# An antibody Fv against the ribonuclease P protein component

The target was the ribonuclease P protein component from Enterobacterales: MINLAFPRKLRLLTSNDFRSVFKNHHQFGGMQDIIIISRLNTLGHPRLGFTIAKKYIKKAHERNRIKRLIRESFRLKQHNLLTMDFIVFTKKDFTQINNHTIIEILDKVWNDHYRR

The starting Fv, with each chain numbered sequentially, was: VH: QVQLVQSGAEVKKPGASVKVSCKASGYTFTDGGIEWVRQAPRQGLEWMGEIIPKAGLIRLNQKFKDRVTMTRDTSTSTVYMELSSLRSEDTAVYYCARTGPESSMAYWGQGTLVTVSS VL: DIVMTQTPLSLSVTPGQPASISCRSSYSLSDIIGITLLYWYLHKPGQPPQLLIYQASKRASGVPDRFSGSGSGTDFTLKISRVEAEDVGVYYCMQSLLAPRTFGGGTKVEIK

In silico complex, binder last:
């Protein structure tokens, strides 16, 4: 069985991890106000971080919903993704947008980062 | 010092292809991306795409996806951009550039004039 | 694609006088991670484009301090406090928030 867990090794955990991606990213991408930056790593597997700003999504439970959707979409794609450190962030309020629509956006965003 | 040296000017007929090279030096070739930008006569700058040599990752401007191929040779620290099915509108100076700090394009090659004429 | 609109299309400036160039994006370039992905380039004939300003306001290495960038959201400005002969060329803004990278139409700066 392919392991689809989301262990700590797949996560950006430290401020230095985030800073490294922000200062040295290869490119920006995204779709419909979900933005991704990425940097190649040497770890042999992808990693995920995210920043869901209170500025755009005021309520904590809505921020947690978005975070959960980002984690799930990454977790399911992890073996198809390039070995990059990814940071995902949002530039609008998604409280009026259902889970299926957000997942569709995320799937398209991840598709640009598949191994080819 | 980072340096990008491109192949020389080319004259092509409509329907042909052109392959422009960009040789990098002064940094670790696999640490960043190389991007391609062109400028047609009396036109602005137009981004064509990028390649990250270490991963072989290619991202193209959708406008060119069917006609542009990008490749790399890590042993010579060289990337290639090939534009096929040339038209007169493809007459332009083609630049390679290294992705620089903070997603900039800070280091540019000297440019390669491609002229497409009957 | 994010559309970048520059004004004016050209400037004719007396040497030593200031110049100001505007750039407007069709989509906000200010972000939630504290960086703004707006860049200014100078393109002189016979030379490759030269990076002047990155992240809206930061001068690239070797760029004189008479060049300054400002702005946020969708509205950005490049200022040259005192135009010199070497500043002649076409200035472009560029965004790098979403692929493809897109440039403004350019502003030609000339000396009177």
């Amino acid at each position: 069985m392919i392991n689809l867990a989301f262990p700590r090794k797949l996560r950006l955990l430290t401020s230095n991890d985030f800073r490294s991606v922000f200062k040295n990213h290869h490119q920006f991408g995204g779709m419909q106000d979900i933005i991704i930056i990425s940097r190649l790593n040497t770890l042999g597997h992808p990693r995920l971080g995210f920043t869901i700003a209170k500025k755009y999504i005021k309520k904590a439970h809505e921020r947690n919903r978005i975070k959960r959707l980002i984690r799930e979409s990454f977790r399911l794609k992890q073996h198809n993704l390039l070995t990059m450190d990814f940071i995902v962030f949002t530039k609008k309020d998604f409280t009026q947008i259902n889970n299926h629509t957000i997942i569709e956006i995320l799937d398209k965003v991840w598709n640009d980062h598949y191994r080819r | 010092q980072v340096q990008l040296v491109q192949s020389g000017a080319e004259v092509k007929k409509p329907g042909a292809s052109v392959k422009v090279s960009c040789k990098a030096s002064g940094y670790t070739f696999t640490d960043g991306g190389i991007e391609w930008v062109r400028q047609a006569p009396r036109q602005g700058l137009e981004w064509m795409g990028e390649i990250i040599p270490k991963a072989g990752l290619i991202r193209l401007n959708q406008k060119f996806k069917d006609r542009v191929t990008m490749t790399r040779d890590t042993s010579t620290s060289t990337v290639y951009m090939e534009l096929s099915s040339l038209r007169s509108e493809d007459t332009a100076v083609y630049y390679c550039a290294r992705t620089g700090p903070e997603s900039s394009m800070a280091y540019w090659g000297q440019g390669t004039l491609v002229t497409v004429s009957s | 694609d994010i559309v970048m609109t520059q004004t004016p299309l050209s400037l004719s400036v007396t040497p030593g006088q200031p110049a100001s160039i505007s750039c407007r994006s069709s989509y906000s370039l200010s972000d939630i991670i504290g960086i703004t992905l707006l860049y200014w380039y100078l393109h002189k004939p016979g030379q490759p484009p030269q990076l002047l300003i990155y992240q809206a306001s930061k001068r690239a290495s070797g760029v004189p301090d008479r060049f300054s960038g400002s702005g946020s959201g969708t509205d950005f400005t490049l200022k040259i406090s005192r135009v010199e002969a070497e500043d002649v060329g076409v200035y472009y803004c560029m965004q790098s928030l979403l692929a493809p990278r897109t440039f403004g139409g350019g502003t030609k700066v000339e000396i009177k």

All structures and binding outcomes here were computed, not measured.

## The light-chain loops and CDR-H2

Round 1 tried heavy-chain I52V with light-chain I33M + L97R. Heavy-chain I52 rested on target H26 and L40, light-chain I33 lay against target F22 and F89, and light-chain L97 grazed target F28, I35 and K91. With these swaps, the Fv was predicted to bind far less tightly than its parent, the starting design. No reliable pose emerged. Reshaping two hydrophobic contacts at once may have spoiled the fit.

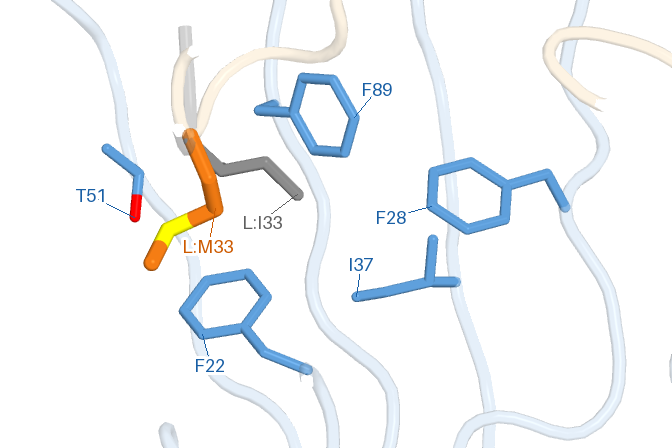
Light-chain I33M laid onto the parent's pose near target F22, F28 and F89, with the old side chain gray, the new one orange and target residues blue. In every panel, a dashed line is a polar contact in that particular model; some don't hold up in repeat predictions, and the text doesn't count them.

Round 2 combined heavy-chain S103G with light-chain L29F + I35R. Only the serine had a steady partner, target H25. This form performed far worse than the parent in the prediction and could not be placed with confidence. Losing the serine side chain was one possible cause, though the bulkier light-chain residues could also have distorted CDR-L1.

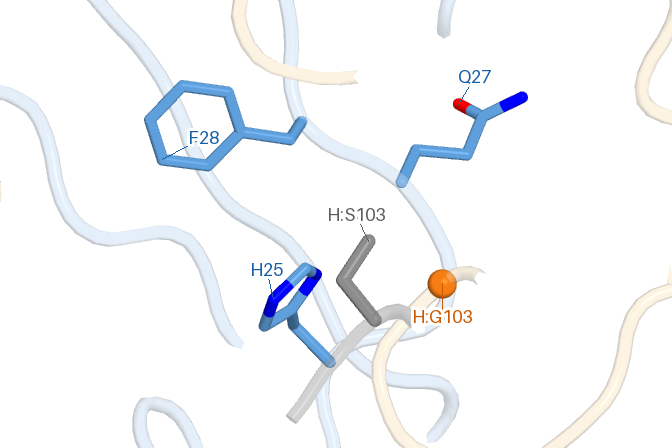
Heavy-chain S103G beside target H25, Q27 and F28.

Round 3 examined heavy-chain G32A with light-chain S30T + I35V. The glycine brushed target H26, and the other two made no lasting contact. Predicted binding was greatly diminished. The pose became uncertain, and those sparse contacts did not explain why.

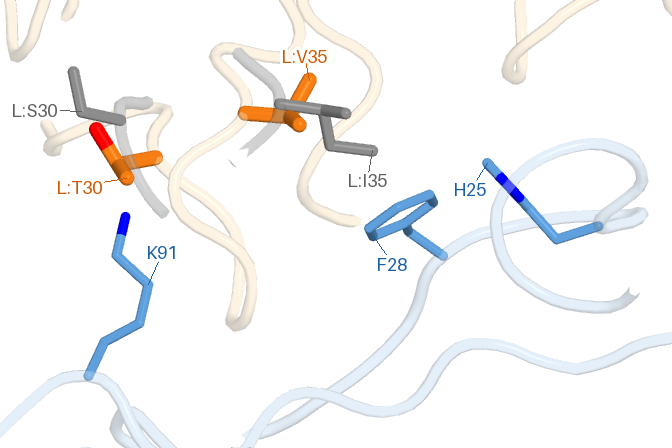
Light-chain S30T + I35V laid onto the parent's pose, with target H25, F28 and K91.

Round 4 made heavy-chain A55I + G56H and light-chain Y27Q. The alanine sat against target L40 and L82, the glycine had no steady partner, and the tyrosine hydrogen-bonded to target D33. The modelled interface was plausibly far less stable, so the starting design remained the parent. No dependable pose was found, perhaps because larger side chains crowded the CDR-H2 turn.

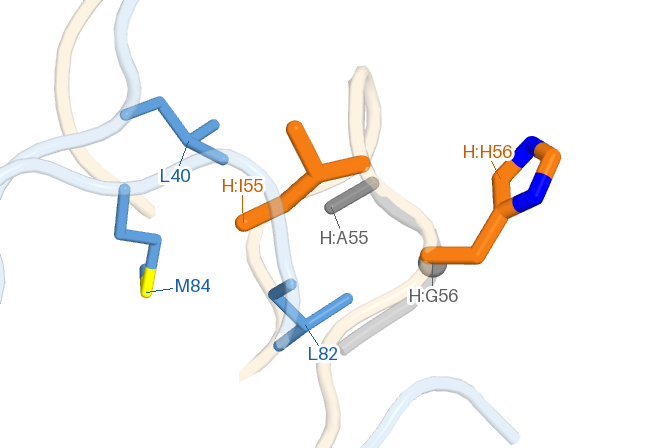
Heavy-chain A55I + G56H laid onto the parent's pose, near target L40, L82 and M84.

## CDR-H3 and the target helix around K23

Round 5 paired heavy-chain E102G with light-chain A99G. The glutamate skimmed target F22 and K23, and the alanine skimmed target F28. With both glycines, the Fv was predicted to bind more tightly and became the parent. Heavy-chain G102 made a backbone-to-backbone hydrogen bond with target K23, light-chain G99 grazed target G29, and light-chain I32 gained packing against target T51. Glycine may have let CDR-H3 approach the helix more closely, although neither swap was tested alone.

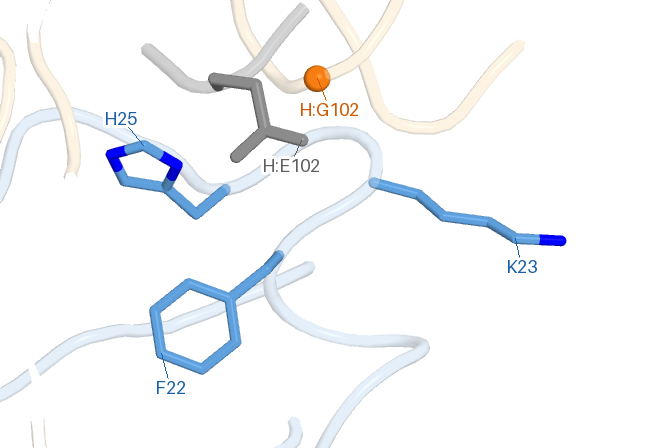
Heavy-chain E102G with target F22, K23 and H25.

Round 6 tried heavy-chain G102R + S103N with light-chain L37D. The glycine held its bond to target K23, the serine lightly touched target F22 through H25, and the leucine lay on target F22. This form performed far worse than the parent in the prediction, with no trustworthy pose. Placing a carboxylate against a phenyl ring was probably costly, as losing the glycine may have been.

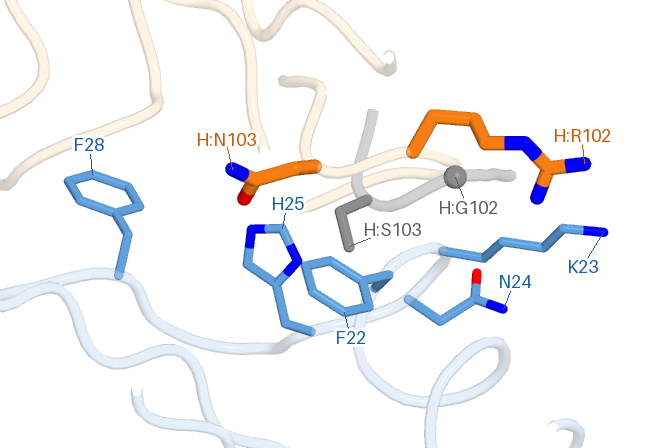
Heavy-chain G102R + S103N alongside target F22, K23, N24 and H25.

Round 7 examined heavy-chain G100F + G102D with light-chain S28Y. Heavy-chain G100 brushed target K23 and N24, while the backbones of heavy-chain G102 and light-chain S28 bonded to target K23 and K91, respectively. Computed binding was sharply diminished. The complex had no reliable arrangement, possibly because CDR-H3 needed its glycines to fit against the helix.

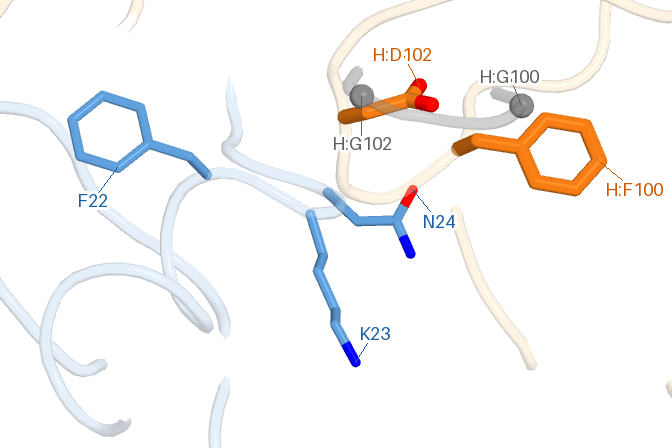
Heavy-chain G100F + G102D laid onto the parent's pose, by target F22, K23 and N24.

## CDR-H2 and CDR-L1 along the target's strands and loops

Round 8 made heavy-chain D31G + R59S and light-chain S30P. The aspartate had no steady contact, the arginine by now only grazed target Q27, F28, D112 and H113, and the serine's backbone bonded to target K91. The modelled interface was plausibly more stable, and all three swaps were carried forward.

Heavy-chain S59 bonded to the backbone of target Q27, heavy-chain G31 brushed target N24, and light-chain P30 settled on target F89. Heavy-chain T99 and S103 engaged target N24, and light-chain Y27 traded its bond with target D33 for the backbone of target Q32. Some packing on target L40 and T51 was lost. Smaller heavy-chain residues and a stiffer CDR-L1 may together have reseated the Fv.

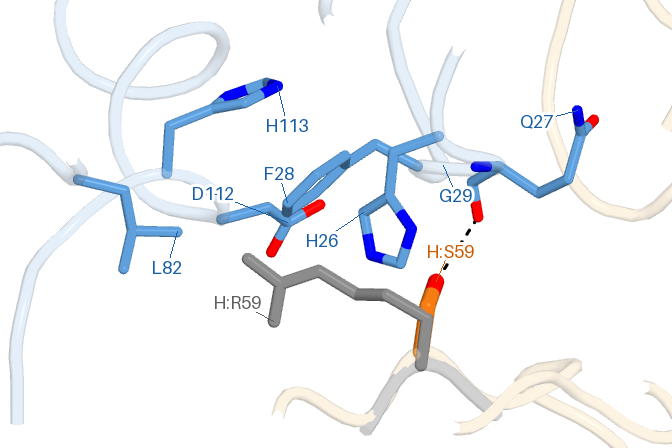
Heavy-chain R59S among target Q27, F28, D112 and H113.

Round 9 combined heavy-chain L57I with light-chain S28E + D31K. The leucine lay against target H26 and L82, the serine just reached target K91, and the aspartate had no stable partner. With these swaps, the Fv was predicted to bind more tightly and took over as parent.

Light-chain E28 formed salt bridges with target K55 and K91 and a hydrogen bond with target Y56. Heavy-chain I57 kept target L82, light-chain K31 grazed target F89, and light-chain I32 gained target I37. Pairing an acid with the lysines was an attractive explanation, but the credit belonged to the set.

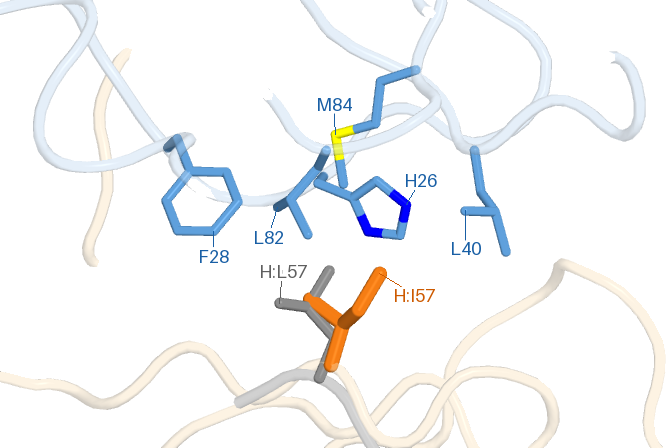
Heavy-chain L57I near target H26, L40 and L82.

Round 10 tried light-chain E28S + R101P. The glutamate held target K55, Y56 and K91, and the arginine leaned on target Q27. This form performed worse than the parent in the prediction. Serine offered only a backbone bond to target K91. Proline still met target Q27, but light-chain S96 lost its bond to that residue. Either polar loss could have mattered.

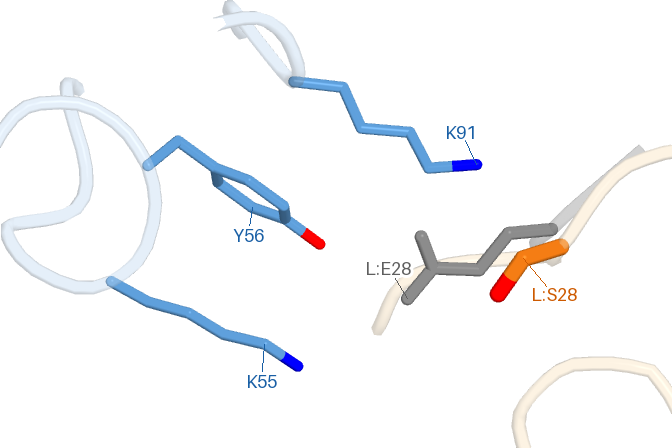
Light-chain E28S with target K55, Y56 and K91.

## The target's N24 to Q27 loop and the K91 patch

Round 11 examined heavy-chain S103V with light-chain Y27Q. In this parent, the serine hydrogen-bonded along the target backbone from F22 to H25 and to the H25 side chain, while the tyrosine rested on target K91. Predicted binding was greatly diminished.

Valine merely brushed target K23, probably because it had no hydroxyl for that polar stretch. The glutamine bonded to target K91, but light-chain E28 lost its salt bridge there, and light-chain Q55 let go of the target F22 backbone.

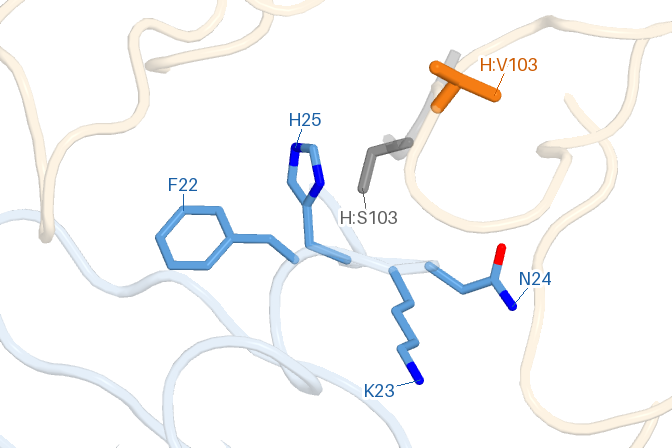
Heavy-chain S103V beside target F22, K23, N24 and H25.

Round 12 paired heavy-chain G32Y with light-chain E28S. The glycine grazed target N24, and the glutamate engaged target K55, Y56 and K91. The modelled interface was plausibly about as stable as before, and the parent was kept. Tyrosine likewise only grazed target N24, and serine made a backbone bond to target K91. The salt bridges were apparently worth less than they looked, unless the tyrosine compensated in a way its contacts did not show.

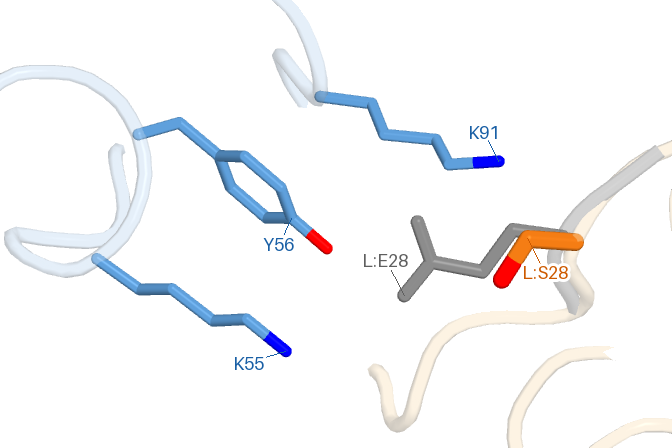
Light-chain E28S facing target K55, Y56 and K91.

Round 13 made heavy-chain I57L + G100H and light-chain S96T. The isoleucine sat on target L82, the glycine skimmed target K23, and the serine bonded to target H25 and Q27. With these swaps, the Fv was predicted to bind far less tightly.

Leucine added target F28 and M84, and histidine brushed target N24. Threonine kept target H25 but lost Q27, as did heavy-chain W47 its packing on that glutamine. Heavy-chain S103 lost its bonds to the backbone of target F22 and N24. Extra bulk may have disturbed this polar centre.

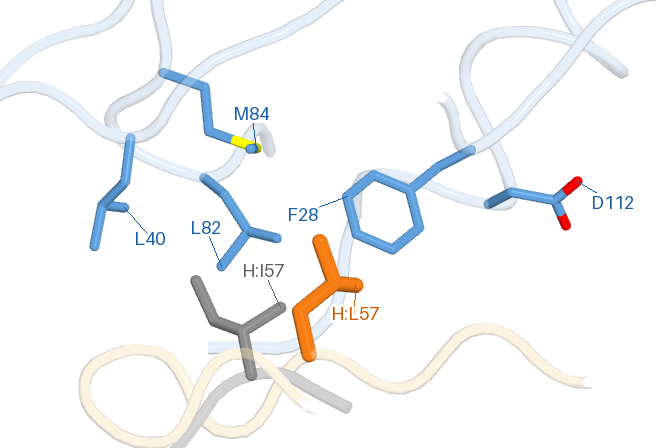
Heavy-chain I57L among target F28, L82 and M84.

Round 14 combined heavy-chain S103N with light-chain P30L. The serine held target F22 through H25, and the proline lay against target F89 and K91. This form performed worse than the parent in the prediction.

Asparagine retained only target H25, and heavy-chain E50 lost its bond to target H26. Leucine added target Y56, but light-chain E28 lost its bridge to target K55. Though polar, asparagine was perhaps too long to reproduce the serine's bonds.

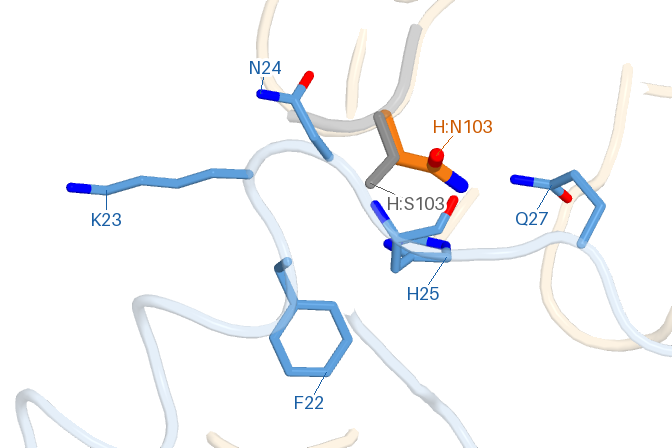
Heavy-chain S103N with target F22 through H25 and Q27.

Round 15 examined heavy-chain E50I with light-chain Y27Q. The glutamate hydrogen-bonded to target H26, and the tyrosine lay along target K91. Computed binding was diminished. Isoleucine, with no polar group, only grazed target H26 and Q27. The glutamine again bonded to target K91 while light-chain E28 lost its bridge, suggesting competition for the lysine. New backbone bonds from heavy-chain G31 and light-chain S96 apparently did not compensate.

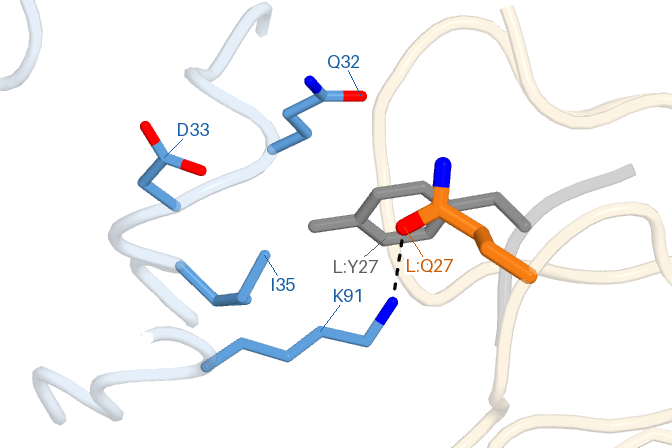
Light-chain Y27Q near target Q32, D33, I35 and K91.

## The CDR-H2 tip by target L40 and L82

Round 16 tried heavy-chain I57W + S103W. The isoleucine touched target L82, and the serine bonded along target F22 to H25. The modelled interface was plausibly less stable.

Both rings found more surface: heavy-chain W57 added target M84 and H113, and W103 spread as far as target I37 and S38 while bonding to the backbone of target V21 and K23. However, heavy-chain W47, heavy-chain E50 and light-chain L37 lost target Q27, H26 and H25, respectively. The bulk probably displaced better-fitting contacts.

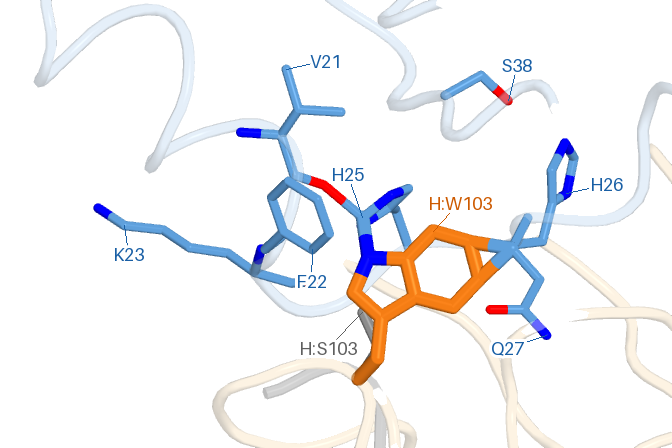
Heavy-chain S103W among target V21, F22, K23, H25, H26 and S38.

Round 17 made heavy-chain A55V and light-chain Y27Q + E28S. The alanine rested on target L40, the tyrosine on target K91, and the glutamate held target K55, Y56 and K91. With these swaps, the Fv was predicted to bind less tightly. Valine kept target L40, both new light-chain residues made only hydrogen bonds to target K91, and light-chain S96 lost a bond to target H25. Giving up both packing and charge at the lysine may have contributed.

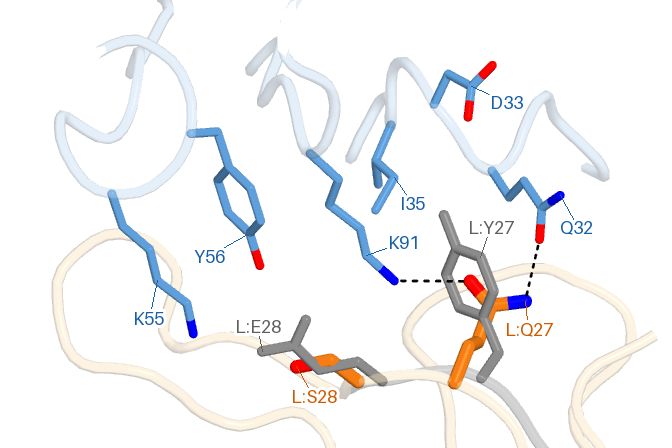
Light-chain Y27Q + E28S with target D33, K55, Y56 and K91.

## What the target wants from a binder

The best-ranked design came from round 9, and its predicted binding was far better than the start's. It carried heavy-chain D31G + L57I + R59S + E102G and light-chain S28E + S30P + D31K + A99G, and its interface was modelled with confidence.

Its sequence was: VH: QVQLVQSGAEVKKPGASVKVSCKASGYTFTGGGIEWVRQAPRQGLEWMGEIIPKAGIISLNQKFKDRVTMTRDTSTSTVYMELSSLRSEDTAVYYCARTGPGSSMAYWGQGTLVTVSS VL: DIVMTQTPLSLSVTPGQPASISCRSSYELPKIIGITLLYWYLHKPGQPPQLLIYQASKRASGVPDRFSGSGSGTDFTLKISRVEAEDVGVYYCMQSLLGPRTFGGGTKVEIK

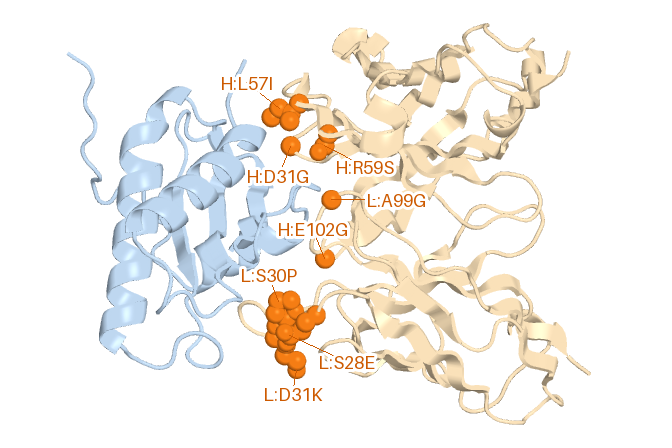
The whole final complex, with the target pale blue, the binder pale orange and side chains that differ from the start as orange spheres.

The predictions favored closely fitted polar groups along target F22 to Q27: serines at heavy-chain 103 and light-chain 96, glutamate at heavy-chain 50, and glycines at heavy-chain 100 and 102, which probably let the backbones meet.

Around that centre they favored modest hydrophobic side chains. Light-chain P30, I32, I33 and L37 covered the patch around target F22 and F89, and light-chain L97 and L98 met target I35. Heavy-chain I52, A55 and I57 lay on target H26, L40 and L82. At target K91 they favored light-chain Y27 and, less certainly, E28.

They disfavored designs that replaced heavy-chain S103, enlarged the CDR-H3 glycines, put a charge at light-chain 37 or carried light-chain Y27Q. Because every round changed several residues, these preferences remained inferences. Overall, extra packing did not improve predicted binding when it cost hydrogen bonds along the target's F22 to Q27 stretch.